# Reading a nanobody's interface with YxiS

The surface this nanobody covers on YxiS, a protein from Bacillaceae, combines largely nonpolar side chains on helices with a loop rich in acidic residues. Nothing here comes from a binding experiment: every structure and every outcome is a computed prediction.

The target sequence is: MKDRVIENYQRDEEMMILIFAQWCVNHDLNPVDIYERAYPSQKNNEALKKAIDLTVSKEEADHIPNETLLAALSMFGNEELAFVVSEIKKKG

The starting nanobody is: AVQLQASGGGFVQPGGSLRLSCAASGFPIILFRMGWFRQAPGKEREFVSSIYIIIGVTNYADSVKGRFTISRDNSKNTVYLQMNSLRAEDTATYYCAKLSSGSYGGEADYWGQGTQVTVSS

A model of the two together, with the target as the first chain:
Amino acid sequence: MKDRVIENYQRDEEMMILIFAQWCVNHDLNPVDIYERAYPSQKNNEALKKAIDLTVSKEEADHIPNETLLAALSMFGNEELAFVVSEIKKKG
Amino acid sequence: AVQLQASGGGFVQPGGSLRLSCAASGFPIILFRMGWFRQAPGKEREFVSSIYIIIGVTNYADSVKGRFTISRDNSKNTVYLQMNSLRAEDTATYYCAKLSSGSYGGEADYWGQGTQVTVSS
């Protein structure tokens, strides 16, 4: 049971990262650049690389509401990334 | 390659229930809207239900509201249609679809193979 709960959490986190990556694509932003702004000491994020491979063009994707992304990021404790995203939203 | 594999059809008596499944491969369903359509012999394909996966917002044709429920399991990349209180007029081939961006019904990028649902005494 513990292992199943951990697996579900890891998969939900992977979905959150995919939502972030696609949100970046939809706004003509580089997901790696935005991620590095939030976490400048982190390199070689394998989950982000995997998520980028799964993204589609903004013409193919549906709209991802900013509030949906921010809520997902906060749910998984990615407050620095949520802050960077919210700052981009204010400038836009 | 994009593939949509619908299953779970069968024979059922009026008032019965069935659950259809649509396993997707080649794309993550969370980024899109997914839908169910059906086609009875000699009729045009008609909308049954849709879900915008990321926010969980659902839509239903009036003829199925309160009886059918669309849902998803993102970890299995799968969409479901729970069909309760089935009626003879629900008899059709049911199709799963990946809907086009901004679609409000009827426009799909990809269609799955159909699964037959037959409601008869």

Numbering runs sequentially along each chain, without an antibody scheme, and residues are the binder's unless marked as the target's. Each step makes a substitution in one of the binding loops (CDR1, CDR2 or CDR3) of the incumbent, the best design so far.

## The acidic loop and the helices beside it

Does changing Arg33 to Asn in CDR1 give a variant that outperforms the starting design? No, it is predicted to underperform badly. Arginine lies against target Asp62 and forms a salt bridge with it. Asparagine is shorter and neutral, so it cannot supply that charge pairing, and the variant cannot be placed reliably on the target.

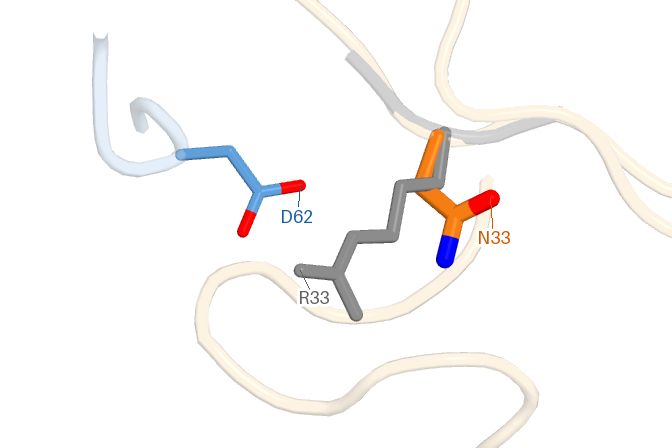
Arg33 to Asn, overlaid on the earlier design's pose near target Asp62, with the old side chain gray, the new one orange and the target blue. Only one of the repeated predictions is pictured each time, with dashes for its possible hydrogen bonds; some don't hold up in repeat predictions, and the text doesn't count them.

Suppose Pro28 to Gln is introduced in CDR1: what happens to binding? It is predicted to improve. Proline touches target Leu18, while glutamine keeps that contact and also reaches target Leu54. The longer side chain plausibly covers more of this nonpolar patch. Gln28 is carried forward.

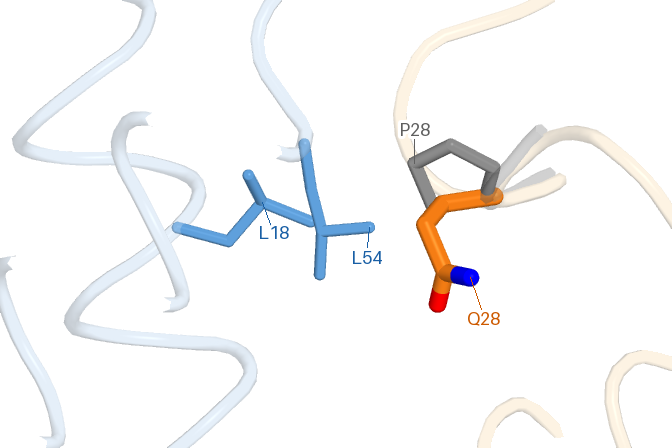
Pro28 to Gln, with target Leu18 and Leu54.

Is the effect of Ser101 to Pro in CDR3 positive, negative or null? The computed effect on affinity is negative. In this incumbent, serine makes a hydrogen bond to target Asp62. Proline rests against the same residue but has no donor, which may explain the loss. Ser101 stays.

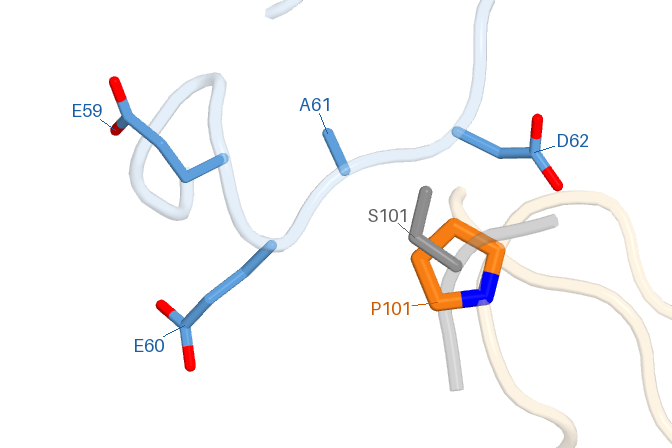
Ser101 to Pro, with target Glu59, Glu60, Ala61 and Asp62.

Does Tyr52 to Asp in CDR2 compromise recognition of the target? Yes, modelled recognition suffers severely. Tyrosine sits against target Asp62 and hydrogen-bonds to the backbone of target His63. Aspartate gives up these interactions and puts a negative charge near target Asp62, where repulsion is likely. A new contact between framework Arg72 and target Asn8 does not compensate.

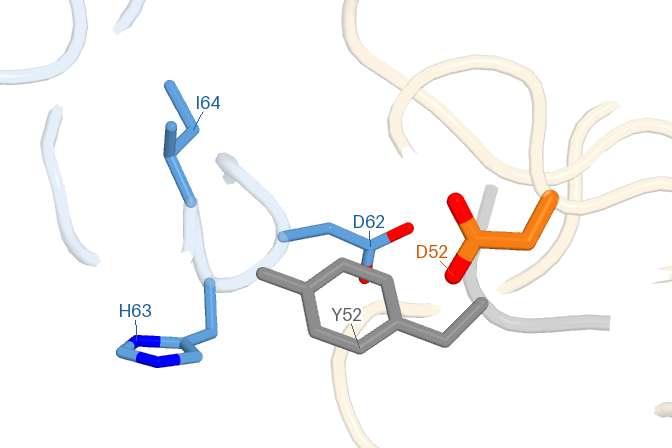
Tyr52 to Asp, with target Asp62, His63 and Ile64.

Is Arg33 to His an improvement over the incumbent? No, it is a large predicted setback. Histidine still touches target Asp62 and hydrogen-bonds to it, and Phe32 picks up target Ala61. The salt bridge is gone, however, which suggests that a mostly neutral hydrogen-bonding group cannot replace arginine's positive charge.

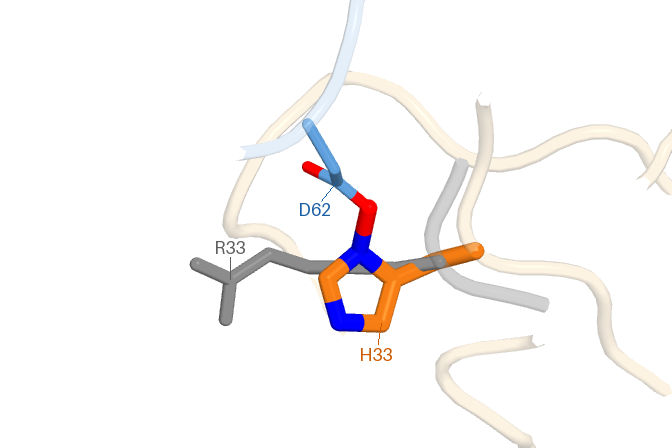
Arg33 to His, with target Asp62.

## CDR2 and the surface around target Ile64

Does the Ile54 to Gln variant outperform the incumbent? No, its predicted binding is far weaker. Isoleucine contacts target Ile64, whereas glutamine lies against target Ile19. Ile55 gains a contact with target Thr68, but the Gly102 backbone loses its hydrogen bond to target Asp62. A polar amide probably sits poorly among these nonpolar side chains.

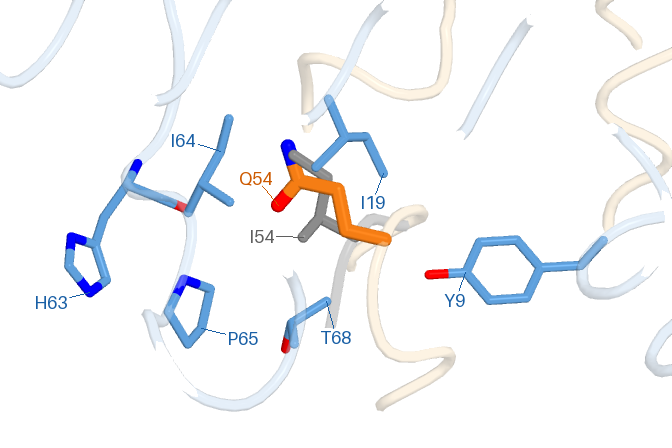
Ile54 to Gln, with target residues including Ile19, Ile64 and Thr68.

What would happen to binding on changing Tyr52 to Val? It would be expected to weaken sharply. No dependable bound arrangement emerges, so there are no new contacts to inspect. Valine adds no charge, which suggests that losing tyrosine's fit against target Asp62 and its bond to target His63 is costly even without repulsion.

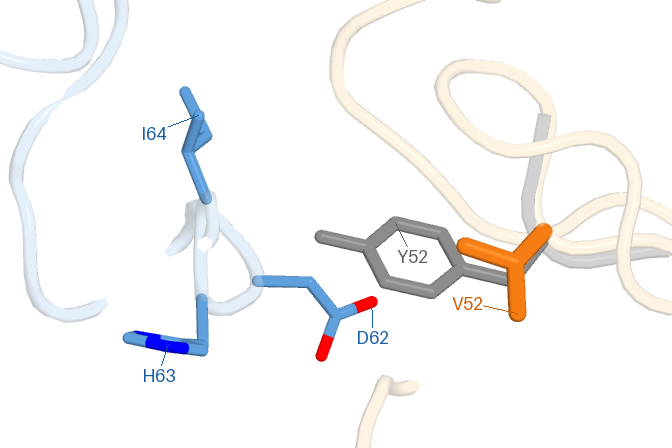
Tyr52 to Val, overlaid on the earlier design's pose, with target Asp62, His63 and Ile64.

Does Ile54 to Leu have a positive, negative or null effect on affinity? The prediction is roughly null. Leucine keeps the contact with target Ile64 and adds target Ile19 and Thr68, while Ile55 loses touch with target Pro65. The gains and the loss may offset each other, and the incumbent keeps Ile54.

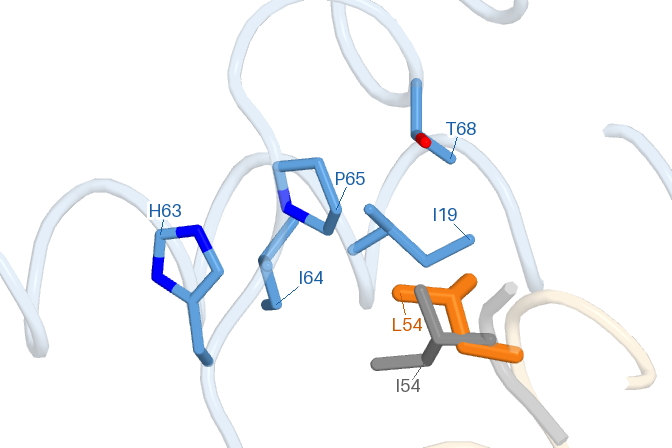
Ile54 to Leu, with target residues including Ile19, Ile64, Pro65 and Thr68.

## CDR1 and its nonpolar neighbors

Does Phe32 to His compromise recognition? No, predicted recognition is essentially unaffected. Phenylalanine rests on target Val56, while histidine only grazes target Val56, Glu60 and Asp62. Close contact with that valine therefore seems dispensable, at least when a ring remains here. Phe32 is retained.

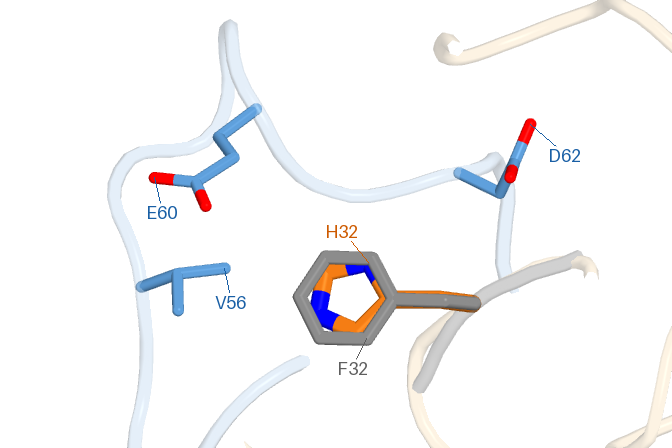
Phe32 to His, with target Val56, Glu60 and Asp62.

Does Ile30 to Leu improve on the incumbent? No, the two are on par in predicted binding. Leucine preserves isoleucine's contacts with target Met15 and Ile19 and adds target Leu18. This helical patch appears to accept either aliphatic shape, and Ile30 stays.

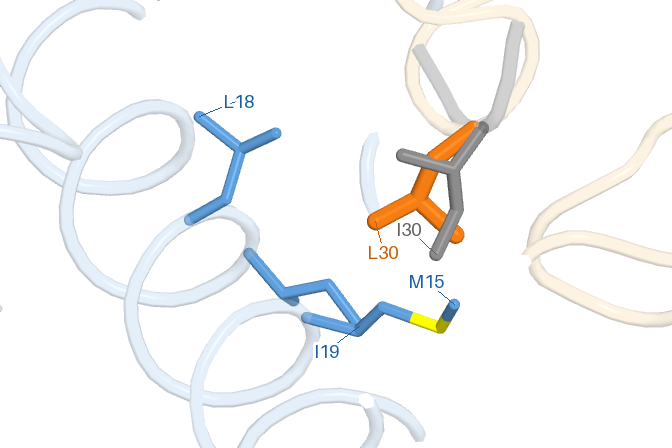
Ile30 to Leu, with target Met15, Leu18 and Ile19.

## The target stretch from Glu59 to Thr68

Does the Ile55 to Glu variant outperform the incumbent? Yes, it is predicted to bind better. Like isoleucine, glutamate lies against target Pro65, but it also forms a hydrogen bond to target Thr68. A carbon stem with a polar tip plausibly suits a spot where a proline ring neighbors a hydroxyl group. Glu55 joins Gln28 in the incumbent.

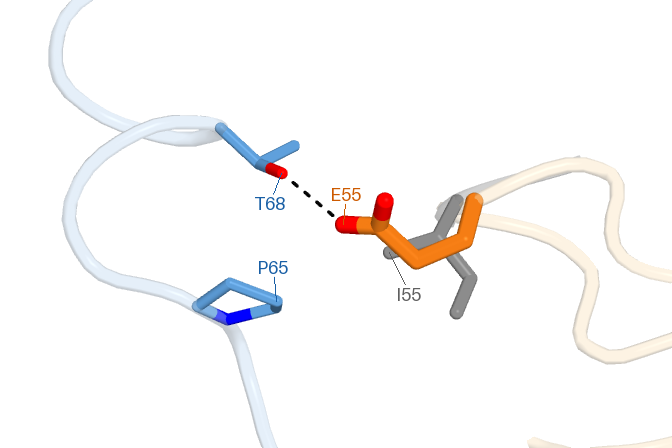
Ile55 to Glu, with target Pro65 and Thr68.

On this new background, is the effect of Ser101 to Pro positive, negative or null? The predicted effect is positive. Serine now only brushes the target loop from Glu59 to Asp62, whereas proline settles against target Asp62. The gain comes despite losing a backbone hydrogen bond between Leu31 and target Asp62, and Ile54's contact with target Thr68.

In the earlier step, proline displaces a serine that hydrogen-bonds to the target. With Glu55 present, serine has no such bond to give up, which may explain the reversal. Pro101 is carried forward.

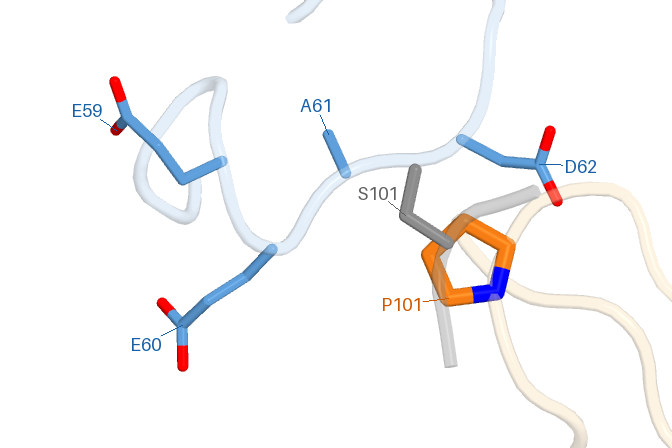
Ser101 to Pro in the Glu55 background, with target Glu59, Glu60, Ala61 and Asp62.

## CDR1 and CDR2 across helix and loop

Is Leu31 to Ile an improvement over the incumbent? No, modelled binding weakens. Both side chains touch target Leu18 and Gln22, and the variant even adds contacts from Ile54 to target Thr68 and from Pro101 to target Ala61. The contacts do not explain this result. Leu31 stays.

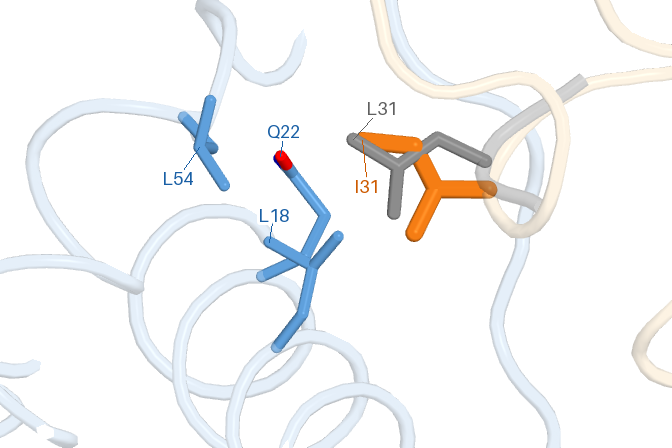
Leu31 to Ile, with target Leu18, Gln22 and Leu54.

Does Arg33 to Asn compromise recognition with Glu55 and Pro101 in place? Yes, the predicted loss is again severe. Asparagine scarcely reaches target Asp62, the salt bridge disappears and the binder shifts. Ile54 gains target Thr68, but Tyr52 loses its hold on target Asp62 and His63, and Glu55 leaves target Pro65. Arginine thus seems to help position the neighboring loop as well.

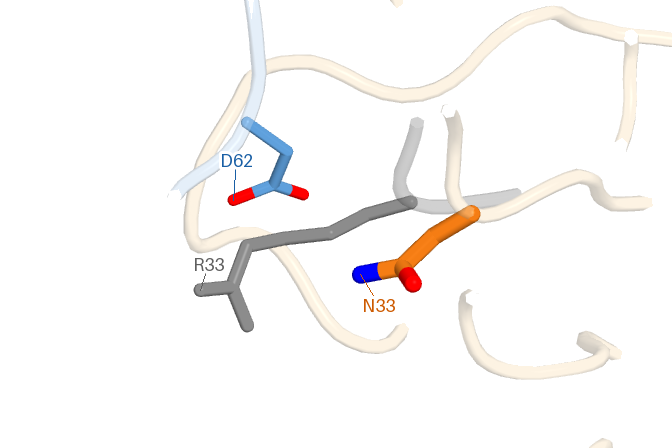
Arg33 to Asn, with target Asp62.

Is the Tyr52 to Thr variant a better binder than the incumbent? No, it is predicted to be far worse. Threonine finds no lasting contact in place of tyrosine's with target Asp62 and His63, and the binder moves. Ile53 takes over target Ile64 from Ile54, which meets target Thr68 instead. Glu55 loses target Pro65, and Gly102 loses its backbone bond to target Asp62. Threonine's hydroxyl probably sits on too short a side chain to stand in for tyrosine's.

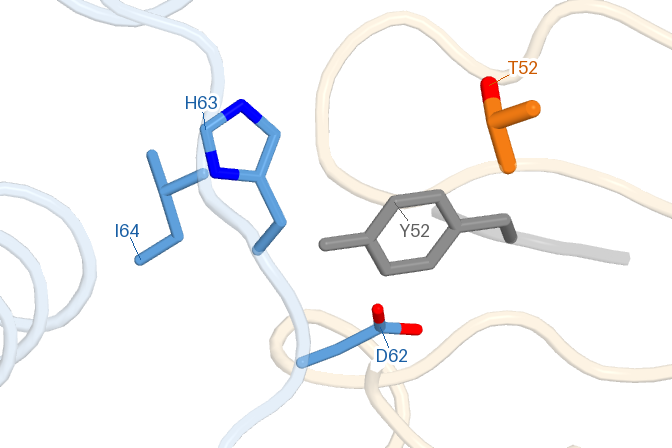
Tyr52 to Thr, with target Asp62, His63 and Ile64.

Does the Tyr52 to Ser variant outperform the incumbent? No, its computed binding falls far short, and its placement on the target is too uncertain to interpret. Like aspartate, valine and threonine, serine lacks the ring and reach that appear to let tyrosine cover target Asp62 while bonding to target His63.

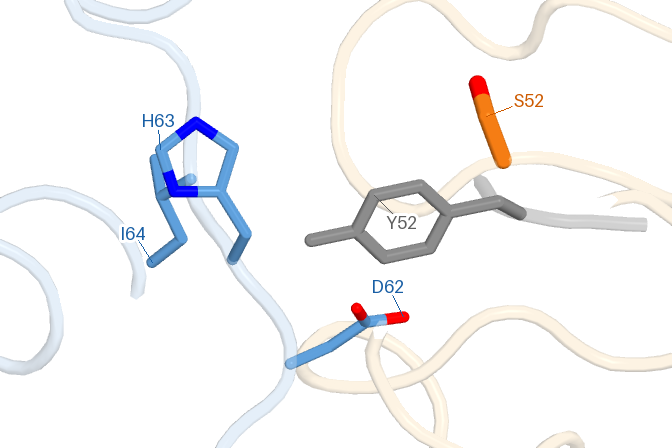
Tyr52 to Ser, with target Asp62, His63 and Ile64.

Suppose Phe32 to Val is introduced: how does binding respond? It is predicted to weaken. Valine loses the contact with target Val56 and only skims target Glu60 and Asp62. Leu31 regains its backbone bond to target Asp62 and Pro101 meets target Glu60, without making up the difference. Since histidine is tolerated in an earlier step, the size or flatness of a ring may be what matters.

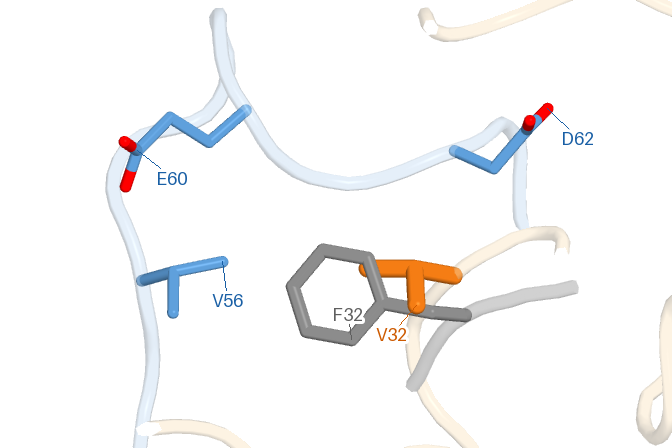
Phe32 to Val, with target Val56, Glu60 and Asp62.

Is the effect of Ile30 to Phe on affinity positive, negative or null? The modelled effect is negative. In this incumbent, isoleucine touches target Met15, Leu18 and Ile19, and phenylalanine drops the leucine contact. Ile54 also loses target Ile19, though its backbone gains a hydrogen bond to target Thr68. The bulky ring may fit this helix less well than isoleucine or leucine does, and Ile30 is kept.

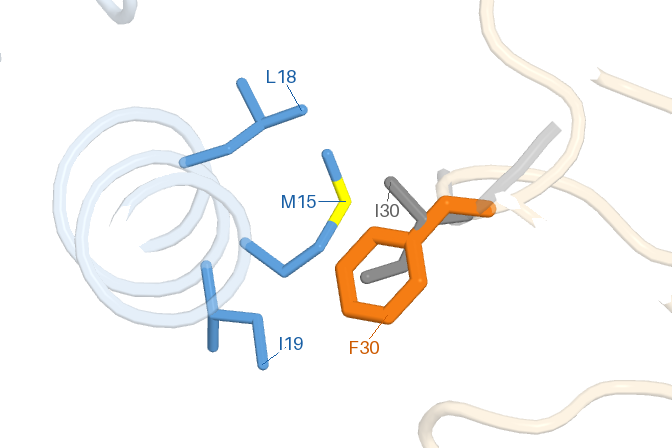
Ile30 to Phe, with target Met15, Leu18 and Ile19.

## The whole interface

The best design overall carries Pro28 to Gln, Ile55 to Glu and Ser101 to Pro. It is predicted to bind far better than the starting nanobody, with moderate confidence in the modelled interface.

Its sequence is: AVQLQASGGGFVQPGGSLRLSCAASGFQIILFRMGWFRQAPGKEREFVSSIYIIEGVTNYADSVKGRFTISRDNSKNTVYLQMNSLRAEDTATYYCAKLSPGSYGGEADYWGQGTQVTVSS

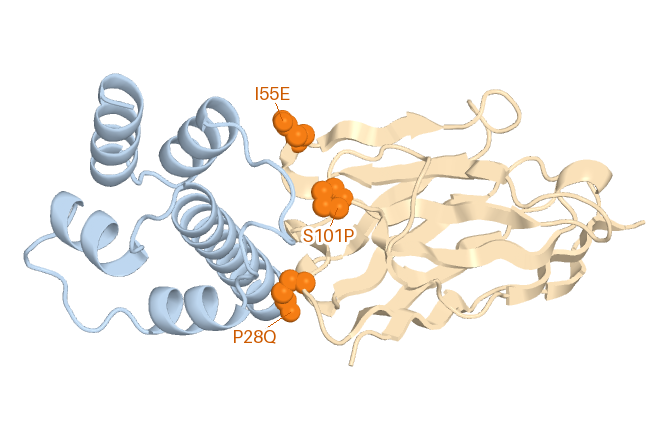
The final complex, with the target pale blue, the binder pale orange, and the substituted Gln28, Glu55 and Pro101 side chains as orange spheres.

The predictions favor a binder built around target Asp62, with positively charged Arg33 pairing with it and Tyr52 lying against it while bonding to the backbone of target His63. On the nonpolar surface, they favor isoleucine or leucine at binder positions 30 and 54, leucine at 31 and a ring at 32. Longer side chains with polar tips are favored at 28, where glutamine reaches target Leu54, and at 55, where glutamate bonds to target Thr68. Proline at 101 is favored only in the background containing Glu55.

The predictions argue most strongly against removing the charge at binder position 33, placing a small or acidic residue at 52, or putting a polar amide at 54. They also disfavor, less severely, phenylalanine at 30, isoleucine at 31 and valine at 32.